# A nanobody against Copia protein

The target was Copia protein from Ooceraea biroi, possibly a single domain of it.

Target sequence: MEVRNNMIQGNEAVQHRRNKPKLPEIKLPSFNGEYTKWLFFKNSFETTIHQDNDLSVMQKHQYLVGVLEGEARKGVEGFTISNENYENAWQLLKDTYDNQTMIIGTHLNELLDVPVISKDNKADSLRQMIWHIKTHIASLKALSQPVEYWDTIVIHVAKKKLDFIEQRD

Starting nanobody sequence: EVQLVESGGGLVQPGGSLRLSCAASDYTLSNYPVGWYRQAPGKGREFVAAILPGGYTDYADSVKGRFTISRDNSKNTVYLQMNSLRAEDTAVYYCAAYDIYGSGKIYWGQGTQVTVSS

The predicted pose of the binder on its target:
Amino acid sequence: MEVRNNMIQGNEAVQHRRNKPKLPEIKLPSFNGEYTKWLFFKNSFETTIHQDNDLSVMQKHQYLVGVLEGEARKGVEGFTISNENYENAWQLLKDTYDNQTMIIGTHLNELLDVPVISKDNKADSLRQMIWHIKTHIASLKALSQPVEYWDTIVIHVAKKKLDFIEQRD
Amino acid sequence: EVQLVESGGGLVQPGGSLRLSCAASDYTLSNYPVGWYRQAPGKGREFVAAILPGGYTDYADSVKGRFTISRDNSKNTVYLQMNSLRAEDTAVYYCAAYDIYGSGKIYWGQGTQVTVSS
């Protein structure tokens, strides 16, 4: 009994040290503060880094600072890398960017104001307008918006853009 | 900086098949519409196929039933399976990604040659 317990403890200690791998090479999206990209970034970072119990909090903070750009990076640059400051920096990002109303609003604005992509090729411009509209609708559907009831107004907005383009040629 | 890299082109006999791949580094293709275009010598660039976030696909009439576009998000790669190839499919094939935010910029790959030789 005692000999088997010592072997188990010895094996457990050896396995524990051998099972602590170095920081893995993980491809993470960067985040620059664009609201429409927040949810994808948040989910990627949470599942890959934030929830990884094999990473220290200091390592998580280093990963976080390494993938932030632009306004998002400016928001957390004032935090010295530390255990307490990692959670504060992460919570600050969530408080700032985890705003579903703003994300929905951004997609709605893109849906209502479709850019002119190419003036030299009308077929490509129409195709790209359709891609733009369908993609933002898909994002709004993923945000639980009732997009199945919006066909008439979406078609109307698209027609007005087509009429505007024709008038300018 | 977005860079798209096409691969899978080559020489094939009529009726044969090829599978084109479009990959990106530092750019998540699953968030954007991705399309394939082609350009034969002396002709304009023409639309071939597209796949959108959410799974919608679209095809040029000339390739419907022969070509299939797909996406593997785990590999950050978009594929164009080309079956029943014909001489008129000979072209440089380009991958394109449409940026749905801001000005609507299109990112183009370098192209991969497909030659169908009878």
């Amino acid at each position: 009994m005692e000999v088997r317990n010592n072997m188990i403890q010895g094996n457990e200690a050896v396995q524990h040290r051998r099972n602590k791998p170095k920081l893995p090479e993980i491809k993470l999206p960067s985040f620059n503060g664009e609201y429409t990209k927040w949810l994808f970034f948040k989910n990627s970072f949470e599942t890959t880094i934030h929830q990884d119990n094999d990473l220290s909090v200091m390592q998580k903070h280093q990963y976080l600072v390494g993938v932030l750009e632009g306004e998002a990076r400016k928001g957390v640059e004032g935090f010295t890398i530390s255990n307490e400051n990692y959670e504060n920096a992460w919570q600050l990002l969530k408080d700032t960017y985890d705003n579903q109303t703003m994300i929905i609003g951004t997609h709605l604005n893109e849906l209502l104001d479709v850019p002119v992509i190419s003036k030299d090729n009308k077929a490509d411009s129409l195709r790209q307008m359709i891609w733009h509209i369908k993609t933002h609708i898909a994002s709004l559907k993923a945000l639980s918006q009732p997009v199945e009831y919006w066909d008439t107004i979406v078609i109307h907005v698209a027609k007005k853009k087509l009429d505007f383009i024709e008038q300018r040629d | 900086e977005v860079q798209l890299v096409e691969s899978g082109g080559g020489l094939v006999q009529p009726g044969g098949s090829l599978r084109l791949s479009c990959a990106a580094s530092d750019y998540t293709l699953s968030n954007y519409p991705v399309g394939w275009y082609r350009q034969a010598p002396g002709k304009g660039r023409e639309f071939v196929a597209a796949i959108l976030p959410g799974g919608y696909t679209d095809y040029a009439d000339s390739v419907k039933g022969r070509f299939t576009i797909s996406r593997d998000n785990s590999k950050n790669t978009v594929y164009l399976q080309m079956n029943s190839l014909r001489a008129e499919d000979t072209a440089v094939y380009y991958c394109a990604a449409y940026d749905i935010y801001g000005s609507g910029k299109i990112y183009w790959g370098q192209g991969t040659q497909v030659t169908v030789s009878s």

Every structure and every verdict on binding here came from computation rather than laboratory measurement.

## The CDR loops and the target's helices

Round 1 put alanine in place of Pro33 in the nanobody's CDR1 (residues are numbered sequentially along each chain), and predicted binding was stronger. The proline had rested on the target's Trp131 and Thr135, while the alanine made no lasting contact. Elsewhere, binder Thr28 reached target Pro29, binder Asn31 met target Phe40, and binder Asp58 formed a hydrogen bond to target Trp131, although some packing against the target's His132, Lys134 and His136 was lost. Removing the rigid ring may have let the loops settle more favorably. This design became the baseline.

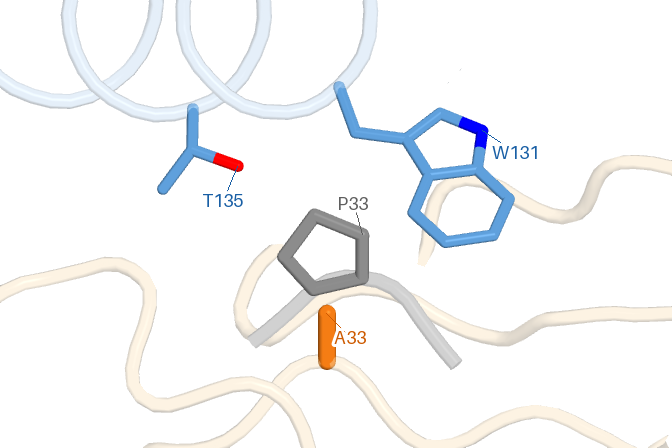
Alanine (orange) in place of Pro33 (gray), with the target's Trp131 and Thr135 in blue. Dashes in these pictures mark polar contacts in a single prediction; the text goes by what most predictions agree on, which may be fewer bonds.

Round 2 combined aspartate in place of Ser30, arginine in place of Tyr98 and phenylalanine in place of Tyr101, a set predicted to be highly deleterious. No reliable binding mode emerged. In the baseline, Ser30 lay against target Phe40, and Tyr98 in CDR3 hydrogen-bonded to target His132. Tyr101 packed among the target's Thr36, Lys37, His107, Thr135 and His136, with a hydrogen bond to Ser139 and another from its backbone to Thr36. Two new charges and the loss of the tyrosine hydroxyls were all possible causes.

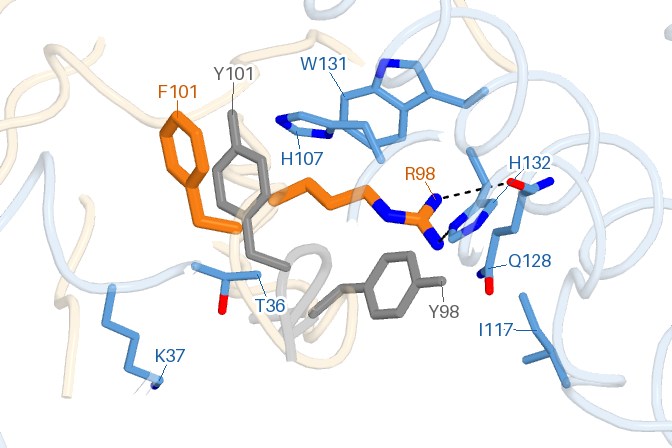
Phenylalanine in place of Tyr101 and arginine in place of Tyr98, with target residues including Thr36, His107 and His132.

With tryptophan in place of Gly102 in round 3, predicted binding was weaker. The glycine had only grazed the target's Glu34 and Lys37. The tryptophan packed on Lys37, but binder Thr28 lost target Pro29 and binder Ile100 lost target His132. The bulky ring probably gained its own contact by disturbing others.

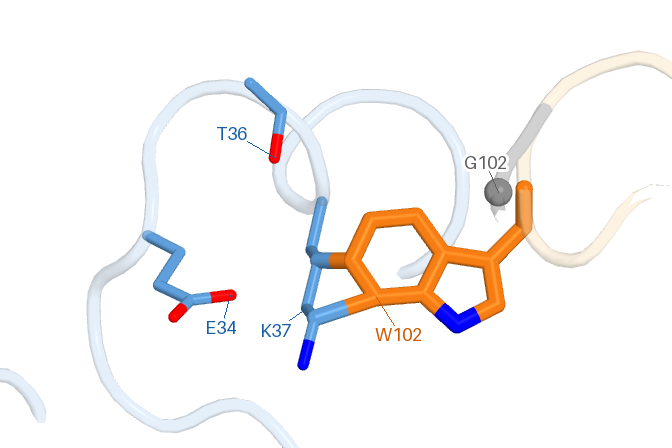
Tryptophan in place of Gly102, beside the target's Glu34, Thr36 and Lys37.

Round 4 introduced leucine in place of Ser30, histidine in place of Tyr56 and leucine in place of Ile100, and was predicted to be very harmful. The nanobody could not be placed with confidence. Previously, Ser30 had touched target Phe40, Tyr56 had leaned on target Lys134, and Ile100 had nestled against the target's Trp131, His132 and Thr135 while its backbone hydrogen-bonded to His136. Leucine branches differently from isoleucine, which can matter in a close fit, but no single mutation could be blamed.

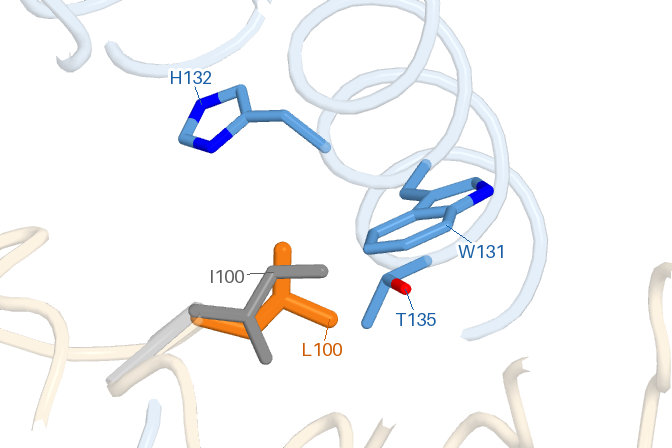
Leucine in place of Ile100, overlaid on the baseline pose, with the target's Trp131, His132 and Thr135.

Valine in place of Ser30, tested alone in round 5, was predicted to be neutral. It packed on target Phe40 as the serine had. A nonpolar side chain suits an aromatic neighbor, but this small one brought no evident gain, and the baseline kept its serine.

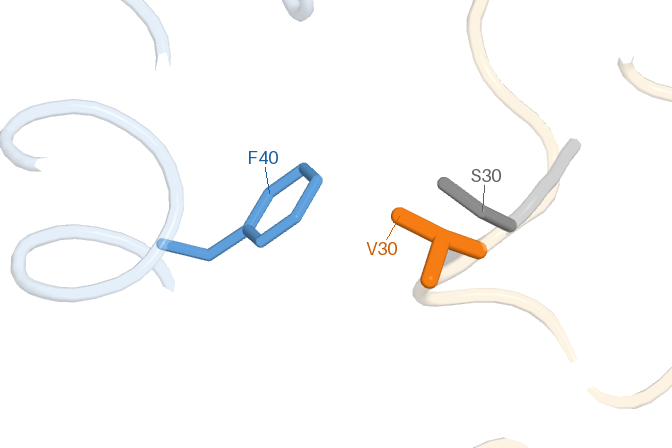
Valine in place of Ser30, next to the target's Phe40.

## Around the target's Trp131, His132 and Thr135

In round 6, phenylalanine in place of Tyr98 made predicted binding much weaker, and no dependable pose was found. The mutation removed only the hydroxyl group, which had presumably supplied the hydrogen bond to target His132. That bond may have helped anchor CDR3 in this baseline, showing how much a conservative substitution can cost.

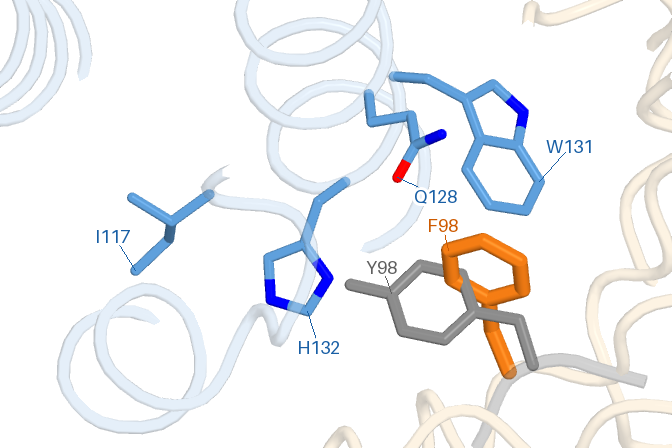
Phenylalanine in place of Tyr98, with the target's Ile117, Gln128, Trp131 and His132.

Round 7 placed arginine in CDR2 in place of Ala50 and was predicted to be strongly deleterious. The alanine had sat directly against target Trp131, whereas the variant had no trustworthy pose. A long, charged side chain probably could not fit where a methyl group had, and the target's nearby Arg127 may have repelled it.

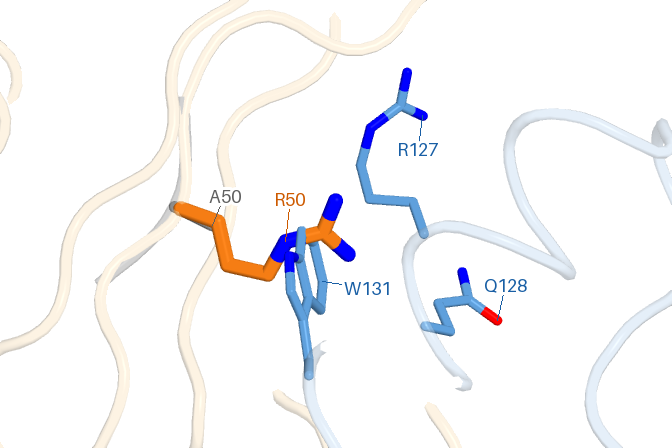
Arginine in place of Ala50, overlaid on the baseline pose, with the target's Arg127, Gln128 and Trp131.

Threonine in place of Tyr101, in round 8, was predicted to be very harmful. The tyrosine had spanned the target's surface from Thr36 and Lys37 to His107, His136 and Ser139, and without it the complex could not be modelled reliably. Threonine also carries a hydroxyl, but it likely lacked the reach and the broad ring to fill this site.

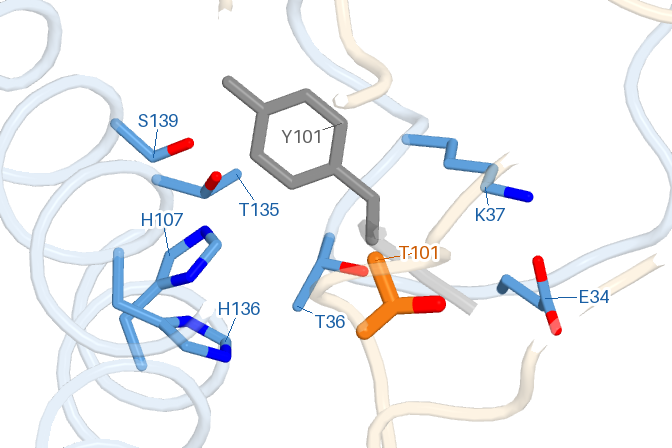
Threonine in place of Tyr101, with target residues including Thr36, Lys37, His107, His136 and Ser139.

Round 9 brought together leucine in place of Pro53, lysine in place of Tyr101 and threonine in place of Ile106, and predicted binding was far weaker. No convincing pose remained. Pro53 had packed on target Thr135, while Ile106 had only brushed the target's Ile117, Ser118 and Gln128. Given round 8, losing the well-connected Tyr101 was a plausible cause, though the other mutations could have contributed.

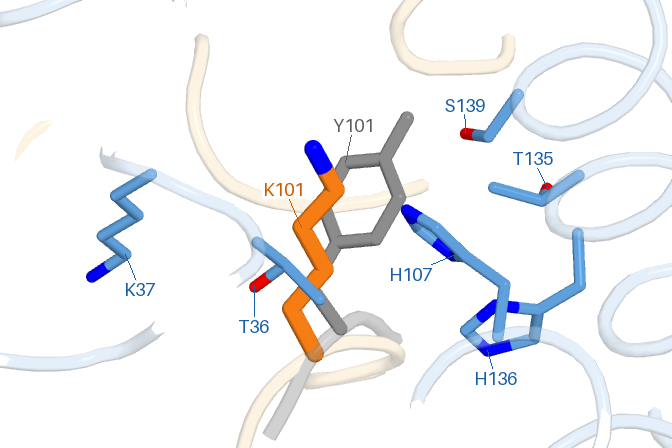
Lysine in place of Tyr101, with target residues including Lys37, His107, His136 and Ser139.

Phenylalanine in place of Leu52 was predicted to be deleterious in round 10. The leucine had packed on target Trp131, but the ring lay on the target's Lys134, Thr135 and Ala138 instead, and the whole pose shifted. Binder Asn31 gained hydrogen bonds to the target's Asn43, Ser44 and Phe40 backbone, while binder Thr28, Phe47 and Tyr56 lost their packing on target Pro29, Arg127 and Lys134, respectively. The rigid ring apparently did not fit the leucine's place, and the new bonds did not compensate.

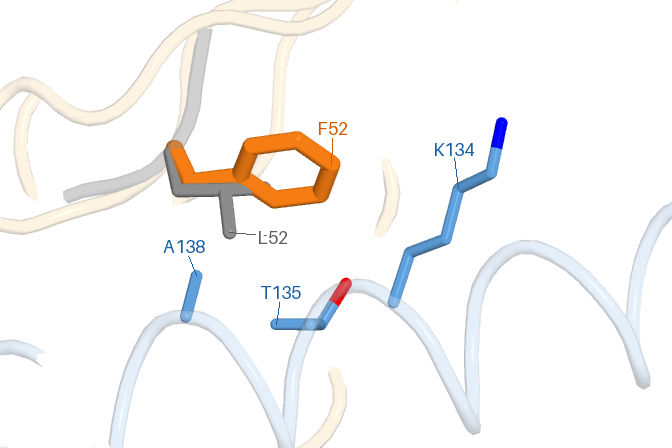
Phenylalanine in place of Leu52, with the earlier binder overlaid on the new pose, near the target's Lys134, Thr135 and Ala138.

## From the target's Asp124 to Ser139

Round 11 combined threonine in place of Tyr27, isoleucine in place of Ser30 and lysine in place of Ile106, and was predicted to be beneficial. Tyr27 had scarcely met the target, and the threonine made no stable contact, while Ile30 kept the packing on target Phe40. Where Ile106 had been only loosely engaged, Lys106 formed a salt bridge with target Asp124. The binder's framework residue Tyr37 also began to pack on that aspartate and hydrogen-bond to it. Charge pairing was an appealing explanation, but the lysine was not tested alone. All three mutations entered the baseline.

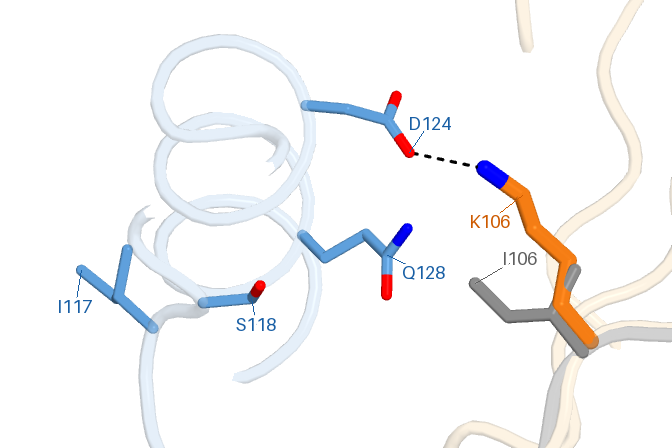
Lysine in place of Ile106, with the target's Ile117, Ser118, Asp124 and Gln128.

Serine in place of Leu52 left predicted binding much weaker in round 12. The leucine had covered part of target Trp131, and the serine variant gave no credible pose. A short, polar side chain probably left that ring without its nonpolar partner. Together with round 10, this suggested that both size and shape mattered here.

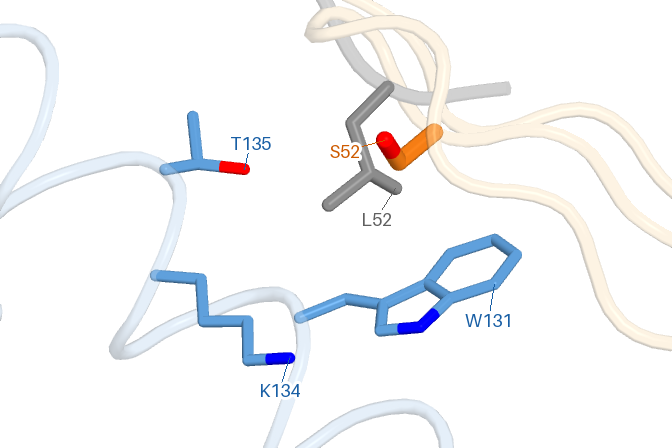
Serine in place of Leu52, near the target's Trp131, Lys134 and Thr135.

Round 13 tried arginine in place of Tyr101, which was predicted to be highly deleterious. The arginine only skimmed the target's Lys37, Phe40, Thr135 and Ser139, replacing neither the tyrosine's close packing nor its hydrogen bonds to target Thr36 and Ser139. As the threonine result had also suggested, the site seemed to need an aromatic ring, and length was no substitute.

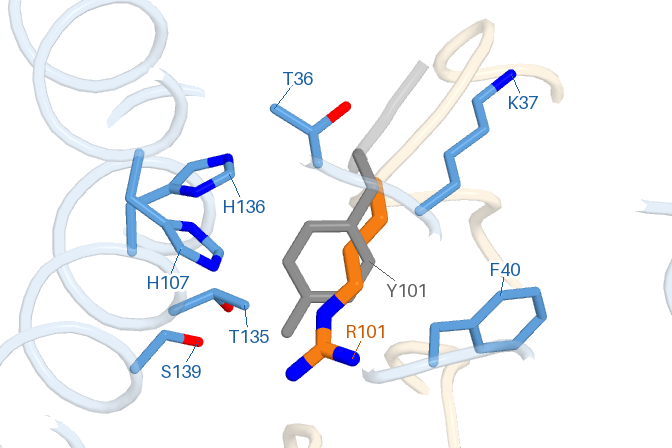
Arginine in place of Tyr101, with target residues including Lys37, Phe40, Thr135 and Ser139.

In round 14, methionine in place of Leu52 was predicted to be harmless. It preserved the packing on target Trp131, and binder Ser25 gained a backbone hydrogen bond to target Lys27 without an overall benefit. Being nonpolar, flexible and similar in size to leucine, methionine could probably fit where phenylalanine and serine had not. The baseline retained leucine.

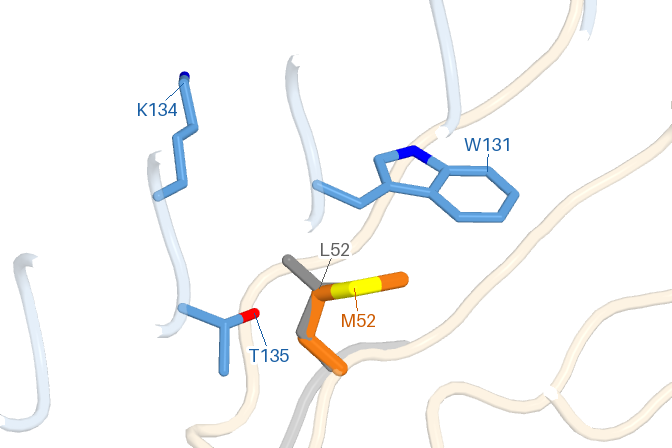
Methionine in place of Leu52, beside the target's Trp131, Lys134 and Thr135.

## Near the target's Lys27, Lys37 and Phe40

Round 15 used lysine in place of Ile30, phenylalanine in place of Tyr98 and valine in place of Gly102, and predicted binding was far weaker. Lys30 still packed on target Phe40, and Val102 pressed on target Glu34. Tyr98 had packed on target Gln128 in this baseline, without its earlier hydrogen bond, and the phenylalanine touched both Gln128 and Trp131. However, binder Thr28 lost target Pro29, binder Ile100 lost target His132, and binder Tyr101 lost its backbone bond to target Thr36. The packing losses echoed round 3, hinting at crowding at position 102, though phenylalanine at 98 had also scored poorly alone.

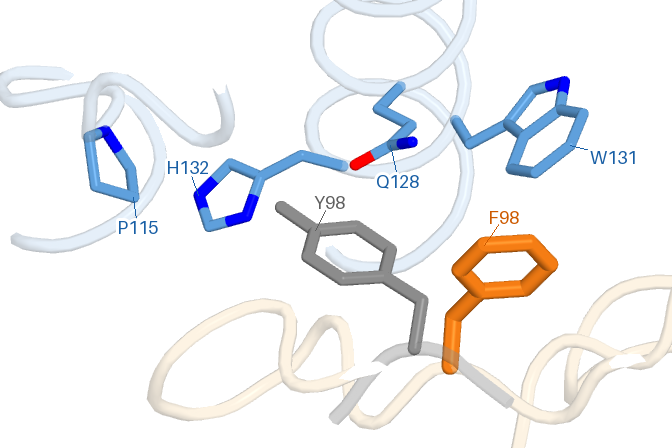
Phenylalanine in place of Tyr98, with the target's Pro115, Gln128, Trp131 and His132.

Isoleucine in place of Asn31, in round 16, was predicted to be helpful. The asparagine had packed on target Phe40, and the isoleucine extended that contact to target Lys37. A branched hydrocarbon likely suited the aromatic ring and the lysine's nonpolar stem better than an amide did. Binder Ser25 also gained a backbone hydrogen bond to target Lys27, although that bond had brought no net gain in round 14. The mutation joined the baseline.

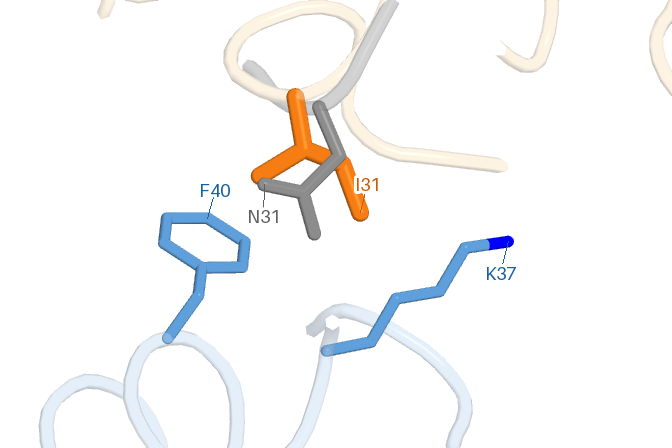
Isoleucine in place of Asn31, against the target's Lys37 and Phe40.

Round 17 restored tyrosine in place of Thr27 and was predicted to be neutral. The tyrosine packed on target Lys27, which the threonine had merely grazed, but the contact apparently added little. This suggested that the gain in round 11 came mainly from positions 30 or 106. Threonine stayed.

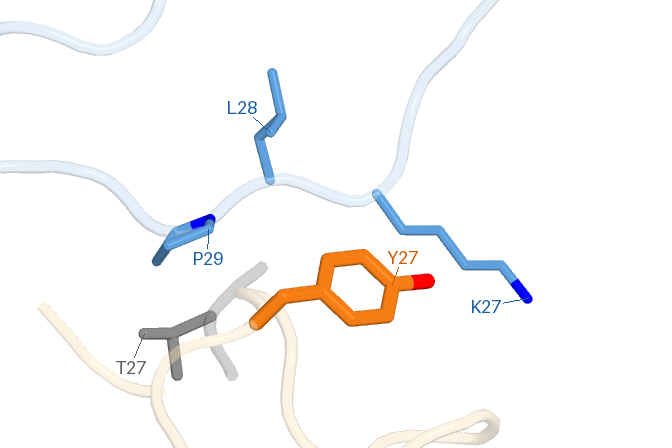
Tyrosine in place of Thr27, near the target's Lys27, Leu28 and Pro29.

## The interface as a whole

The best design came from round 16 and carried the new residues Thr27, Ile30, Ile31, Ala33 and Lys106. Its interface was modelled with confidence, and its predicted binding was far stronger than that of the starting nanobody.

Final nanobody sequence: EVQLVESGGGLVQPGGSLRLSCAASDTTLIIYAVGWYRQAPGKGREFVAAILPGGYTDYADSVKGRFTISRDNSKNTVYLQMNSLRAEDTAVYYCAAYDIYGSGKKYWGQGTQVTVSS

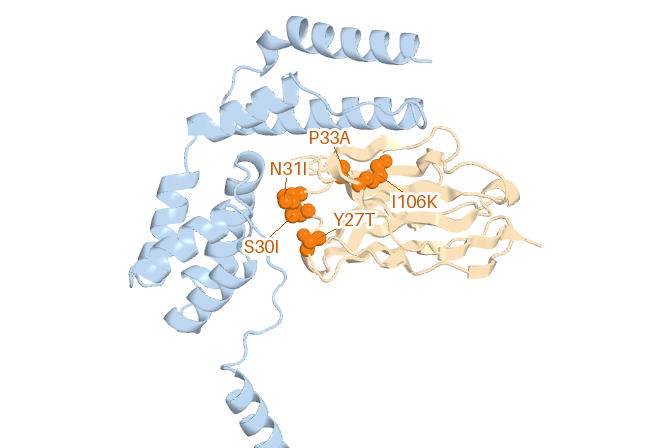
The final complex, with the target in pale blue, the nanobody in pale orange and the side chains that differ from the start as orange spheres.

The predictions favored a largely nonpolar surface around target Trp131, built from binder Phe47, a small Ala50, leucine or methionine at 52, and Ile100, with a hydrogen bond from binder Asp58. In CDR3 they favored tyrosine at 98 and at 101, the latter bridging the target's Thr36, His107, His136 and Ser139. Around target Phe40 and Lys37, they favored isoleucine at binder position 31, accompanied by isoleucine at 30 and alanine at 33, while position 27 was tolerant. The best model also paired binder Lys106 and Tyr37 with target Asp124, and binder Asp99 with target Lys37, despite the like charge of nearby target Glu34.

The predictions argued against replacing either CDR3 tyrosine, adding bulk at Gly102, putting arginine at 50, or using a small polar or bulky aromatic residue at 52. They did not favor new contacts made at the expense of the established packing.